Side-chain replacements in an antibody Fv against an HTH iclR-type protein

The target is an HTH iclR-type domain-containing protein from Chloroflexota.

Target sequence: MGRKQDDRRLDEILAAILRQSEQKAGSIATQLGLDDKTIQRALVQLEDRGDLLFQDDKGRLSWFGQRK

Starting Fv, with heavy and light chains each numbered sequentially: VH: EVQLVQSGAEVKKPGESLKISCKGSGYTFNSYAIGWVRQMPGKGLEWMGYILPGNGITRYSEKFKVQVTISADKSISTAYLQWSSLKASDTAMYYCARYNYGINGGPTLDVWGQGTLVTVSS VL: DIVMTQTPLSLSVTPGQPASISCRSSQSVVFPPDFTVLHWYLQKPGQSPQLLIYEASNRFSGVPDRFSGSGSGTDFTLKISRVEAEDVGVYYCMQNLEVPVTFGQGTKVEIK

Co-folded model of the target and the binder:
Amino acid sequence: MGRKQDDRRLDEILAAILRQSEQKAGSIATQLGLDDKTIQRALVQLEDRGDLLFQDDKGRLSWFGQRK
Amino acid sequence: EVQLVQSGAEVKKPGESLKISCKGSGYTFNSYAIGWVRQMPGKGLEWMGYILPGNGITRYSEKFKVQVTISADKSISTAYLQWSSLKASDTAMYYCARYNYGINGGPTLDVWGQGTLVTVSS
Amino acid sequence: DIVMTQTPLSLSVTPGQPASISCRSSQSVVFPPDFTVLHWYLQKPGQSPQLLIYEASNRFSGVPDRFSGSGSGTDFTLKISRVEAEDVGVYYCMQNLEVPVTFGQGTKVEIK
């Protein structure tokens, strides 16, 4: 149950990145009712899962596909 | 207006080095990845790799990983594609393109440079 | 790698008639739950490629509504309801779900 729950939260965060450009991690956290530590841990988990992320100088997130 | 302007056409001999450039303007260069795409004469499009100029991270297609180097100088909003030793089989048109995110269902290649024709012949 | 296969590779169309181009991927290009990372590009003669359709079905800015995209999973179609002279060129599908990014072989559209 924890693994499916984690993937669902990660998918929600990624969907928020994809749905609306130029969002910062803090804005996504507020949108989803998550605290700052939870969103930052999720970004690491997305990278570990193979999601290729970039955060620019203003903290805006983007996704560039998945690695194998 | 967002633009990518590439360096001019090159005529080279096998074994020579080459570095071609792609200069971005009209947007925040460091916030968007730049991809490189090869088109051999009369052939389709082949993705070579990208760079994230903001942090310098690159990824390569395995086909090109040892053949080229992708780099950027973010202080002048310029990405580069470089060969240490050209082969005749490197003869192609080379495009840079900006990745987009979010609004365009990223990642897409939404703005393309005009292309740099590289001809390698003895 | 995800292989993208286009059919036909060449298409000769009478002006004003419809055209249809198929693109098939070797595996799903849908990121769950429903985000499709499949895009269409047009390369007109002597020009750089330009984005035409993103996420399988959304027209990019400035693209005429005679262009439409559809499909899901592994099977995608680009349609031009009435081909015009300015639509001549090579059409490519592209997936960016998985690195390396891959293109279809291209479909050359000509006016006959």

All structures and effects on binding are computed from a model of the interface, not measured.

Round 1. Relative to the starting design, heavy Y99N and Y101N make the predicted interaction neither stronger nor weaker. In CDR-H3, N99 still lies against target F64, while N101 trades packing against target S21 for a hydrogen bond to S62. These changes may offset each other. The starting design remains the parent sequence.

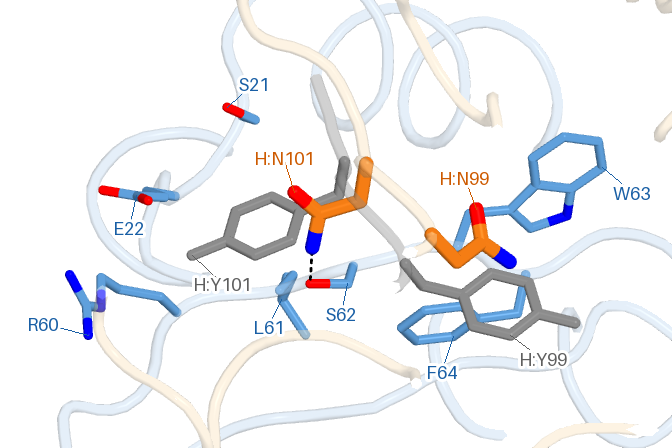
Heavy Y99N and Y101N with target S21, S62 and F64, showing old side chains in gray, new ones in orange and target residues in blue. Throughout, dashed lines are the polar contacts of just the one model drawn; only those that persist from model to model count as bonds in the text.

Round 2. With heavy A33V and Y50H, the binder is predicted to hold the target far less firmly. Both original residues, in CDR-H1 and CDR-H2, contact target F64, and the variant cannot be placed reliably. Valine may crowd that ring, or histidine may cover it poorly. Neither is kept.

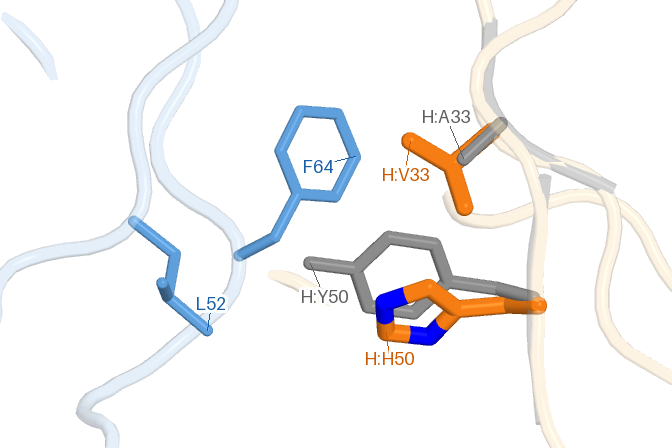
Heavy A33V and Y50H laid onto the parent's pose, with target L52 and F64.

Round 3. In the heavy N30T variant, modelled binding is about as strong as in the parent sequence. Either CDR-H1 residue only grazes target F54 and D57, suggesting a peripheral position. N30 stays.

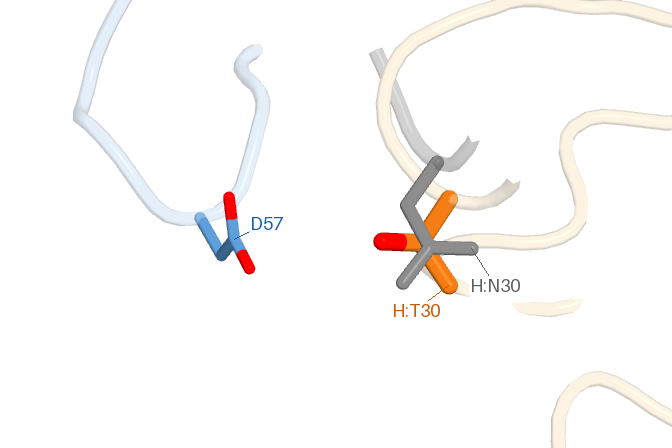
Heavy N30T with target D57.

Round 4. The predicted complex bearing heavy N55W is likely no different in strength from the parent's. Both CDR-H2 side chains rest against target F54. Light N96 gains a hydrogen bond to the target F64 backbone while heavy S31 loses contact with target D56, possibly an even trade. The replacement is dropped.

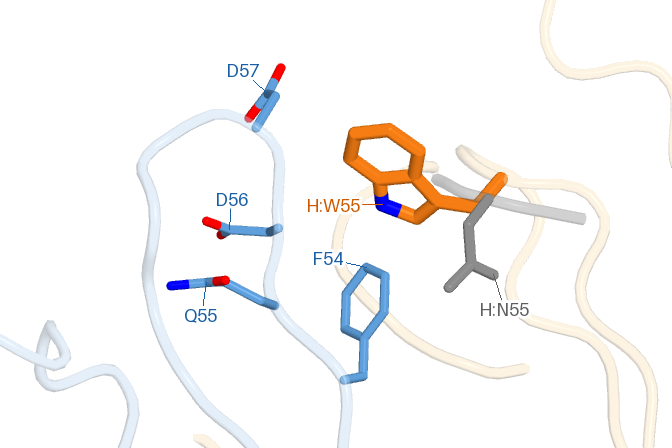
Heavy N55W with target F54, Q55, D56 and D57.

Round 5. As a result of light L97N, predicted affinity falls. The CDR-L3 leucine lies against target W63 and pairs its backbone with that of target Q66. The variant has no dependable placement, so its contacts cannot explain the decline. L97 stays.

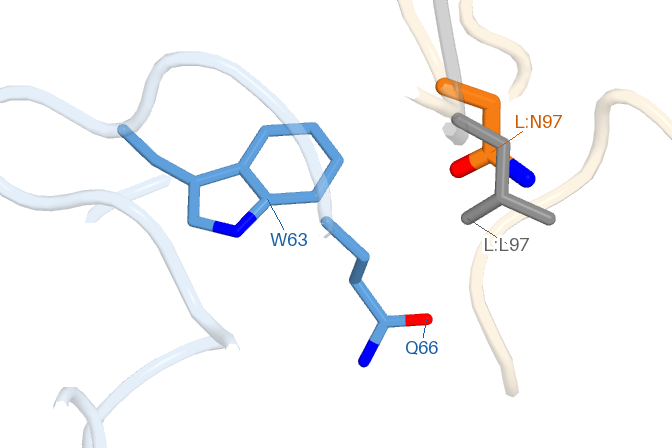
Light L97N with target W63 and Q66.

Round 6. The light L97H variant shows essentially unchanged predicted binding. Histidine gives up the packing against target W63 but keeps the backbone hydrogen bond to Q66, which suggests that this packing is dispensable. The parent sequence stands.

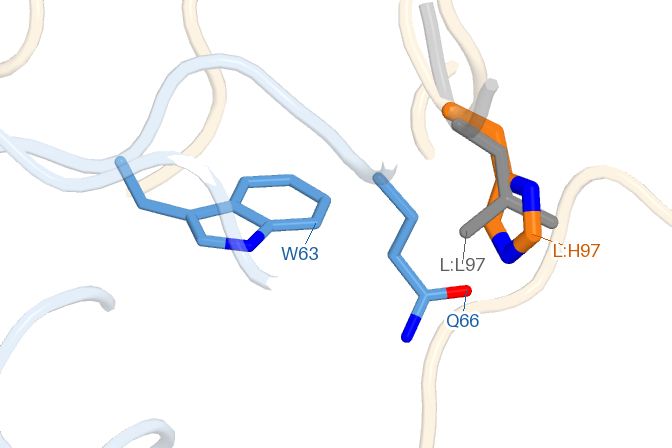
Light L97H with target W63 and Q66.

Round 7. Relative to the parent sequence, heavy T28D and G54L make the computed interaction stronger. In CDR-H1, T28 has no lasting contact, whereas aspartate forms a salt bridge with target K58, despite the like-charged D57 nearby. In CDR-H2, glycine only brushes target F54, whereas leucine covers F54, D56 and D57, although heavy N55 loses its own contact with F54. Charge pairing, added packing or both may be responsible. Both replacements are carried forward.

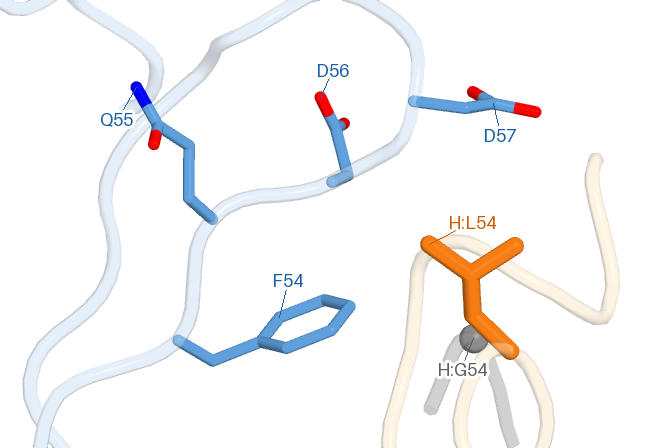
Heavy G54L with target F54, D56 and D57.

Round 8. With heavy Y101Q, the binder is expected to hold the target more firmly. Glutamine keeps the backbone hydrogen bond to target S21 and the packing against S62, loses tyrosine's contact with F64, and adds a hydrogen bond to S62. Light N96 also bonds to the target F64 backbone. A flexible amide plausibly suits this polar spot, although the asparagine of round 1, paired with Y99N, also bonds to S62 without a net gain. Q101 joins the parent sequence.

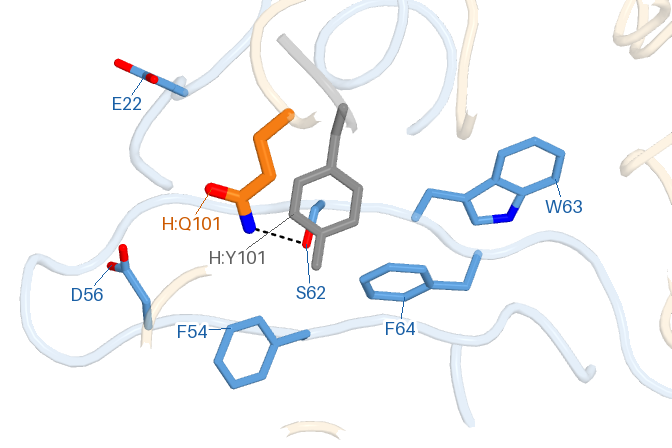
Heavy Y101Q with target E22, S62 and F64.

Round 9. In the variant with heavy P107I and light F35E, predicted binding is much weaker than in the parent sequence. Heavy position 107, in CDR-H3, shifts from target W63 and F64 to L18 and W63. Light position 35, in CDR-L1, keeps target L18 but loses R19, and the light N96 hydrogen bond disappears. Reduced contact with F64 or a charge against nonpolar L18 could be the cost. Both replacements are discarded.

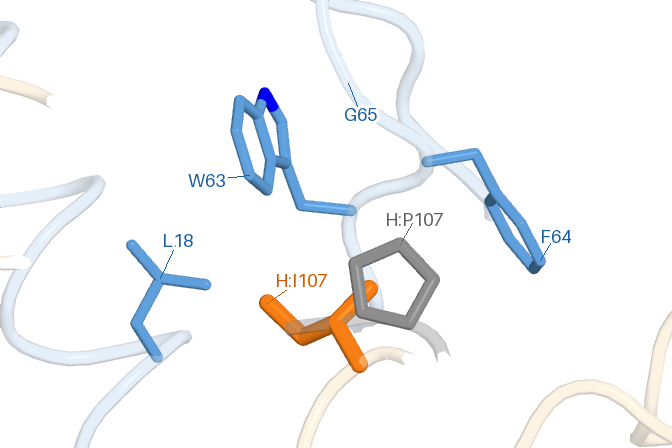
Heavy P107I with target L18, W63 and F64.

Round 10. The modelled complex bearing heavy Y99I is likely looser than the parent's. Isoleucine still meets target F64, but light N96 loses its bond to that residue's backbone and light F31 leaves target D11. The branched side chain may unsettle neighboring contacts, though round 1 suggests that a ring is not strictly required. Y99 stays.

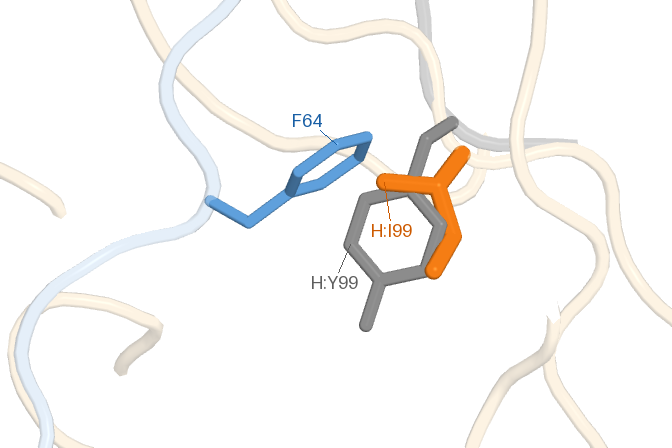
Heavy Y99I with target F64.

Round 11. As a result of light F31K, predicted affinity rises. The CDR-L1 phenylalanine touches target D11 and L14. Lysine runs along target L14 and W63, forms a salt bridge with D51 and hydrogen-bonds to Q66. Its nonpolar stem and charged tip appear to suit this mixed surface despite target R49 nearby. CDR-H3 also gains contacts, while CDR-H1 loses some. K31 is carried forward.

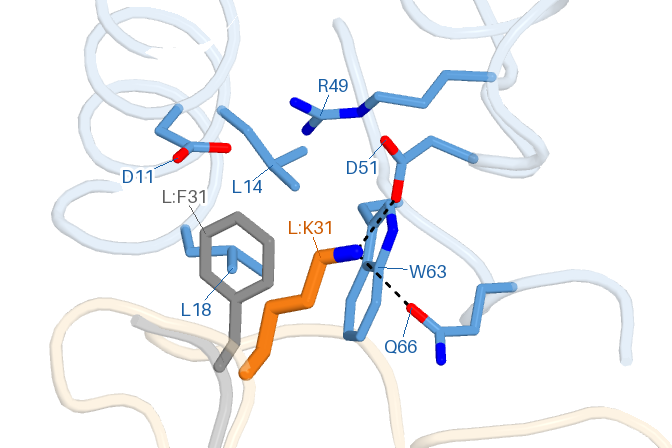
Light F31K with target L14, R49, D51, W63 and Q66.

Round 12. The variant with heavy L52R, R59K and Y99N shows sharply reduced predicted binding. All three keep their packing partners: target F54 and F64 for R52, target L52 for K59, and F64 for N99. R52 also bonds to the target L53 backbone and CDR-H1 regains polar contacts, but heavy N104 loses target R19 and Q20. Burying a CDR-H2 charge on a nonpolar patch may be costly, though no replacement is tested alone. None is kept.

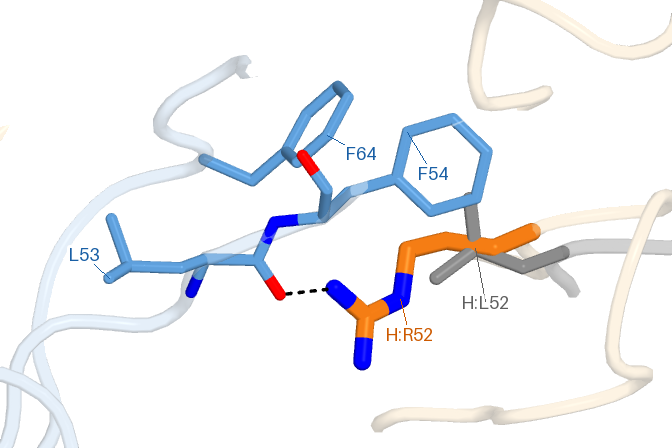
Heavy L52R with target L53, F54 and F64.

Round 13. Relative to the parent sequence, heavy L52G and G102L with light E98Q make the predicted interaction far weaker. G52 loses target F64 and scarcely reaches F54, and L102 lacks glycine's backbone bond to target S21. Light Q98, in CDR-L3, keeps target K68 but not Q66, and heavy N104 again loses its contacts. A cavity beside the phenylalanines or a distorted CDR-H3 could each contribute. The parent sequence stands.

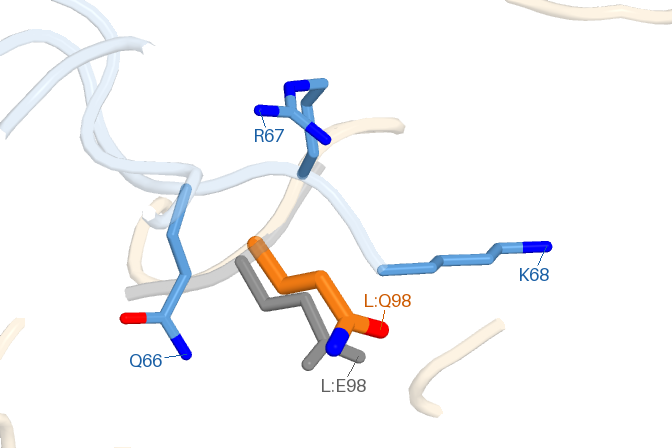
Light E98Q with target Q66, R67 and K68.

Round 14. With heavy L52W and G105R and light V37I, the binder is modelled as holding the target less firmly. W52 still contacts target F54 and F64, and I37, in CDR-L1, still contacts target W63. R105 loses glycine's backbone pairing with target L18, and heavy N104 separates from target R19 and Q20. CDR-H3 may need glycine's flexibility, although added bulk at the other sites could also matter. All three are dropped.

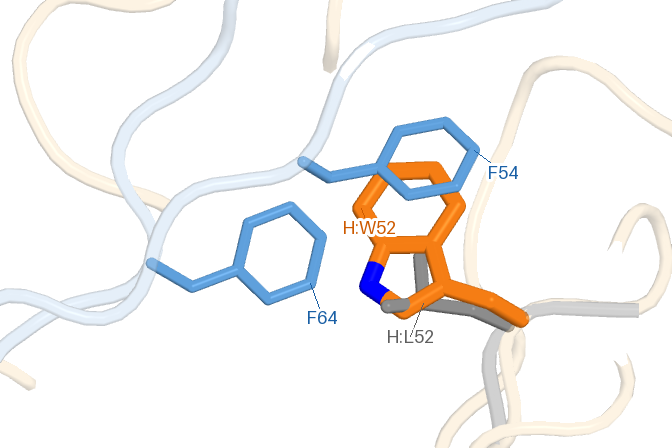
Heavy L52W with target F54 and F64.

Round 15. The predicted complex bearing heavy Y32H, G106I and P107A is likely tighter than the parent's. I106 settles against target W63, which glycine only skims. A107 keeps target F64 and adds a backbone hydrogen bond with W63, plausibly because alanine has the amide hydrogen that proline lacks. In CDR-H1, H32 loses tyrosine's hydrogen bond to target E22. Heavy S31 regains target D56 and R60, while heavy N104 loses target R19. The individual contributions cannot be separated, and all three replacements are kept.

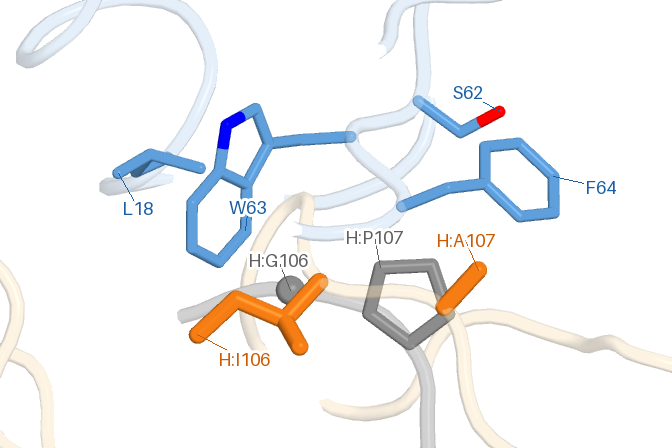
Heavy G106I and P107A with target L18, W63 and F64.

The best design carries heavy T28D, Y32H, G54L, Y101Q, G106I and P107A with light F31K. It is predicted to bind far better than the starting design, through a confidently modelled interface.

Final sequence: VH: EVQLVQSGAEVKKPGESLKISCKGSGYDFNSHAIGWVRQMPGKGLEWMGYILPLNGITRYSEKFKVQVTISADKSISTAYLQWSSLKASDTAMYYCARYNQGINGIATLDVWGQGTLVTVSS VL: DIVMTQTPLSLSVTPGQPASISCRSSQSVVKPPDFTVLHWYLQKPGQSPQLLIYEASNRFSGVPDRFSGSGSGTDFTLKISRVEAEDVGVYYCMQNLEVPVTFGQGTKVEIK

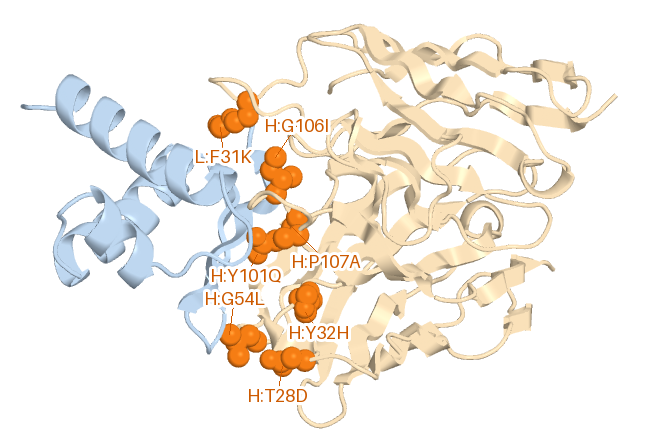
The final complex, with the target in pale blue, the binder in pale orange and side chains that differ from the start as orange spheres.

The predictions favor uncharged, largely nonpolar cover for target F54, W63 and F64. Heavy A33, Y50, L52, Y99 and A107 surround F64, heavy L52 and L54 cover F54, and heavy I106 and light V37 and L97 meet W63. Backbone hydrogen bonds tie CDR-H3 to target L18, S21 and W63, and CDR-L3 to target Q66. Around this core, the clearest predicted gains come from long polar side chains: glutamine at heavy 101 near target S62, and lysine at light 31 facing target D51. Aspartate at heavy 28, facing target K58, is supported only together with heavy L54.

The predictions disfavor isoleucine at heavy 99 and asparagine at light 97. Less certainly, because the replacements come in groups, they argue against changing the heavy A33 and Y50 pair, putting a charged, tiny or bulky residue at heavy 52, giving up glycine at heavy 102 or 105, and combining isoleucine at heavy 107 with glutamate at light 35.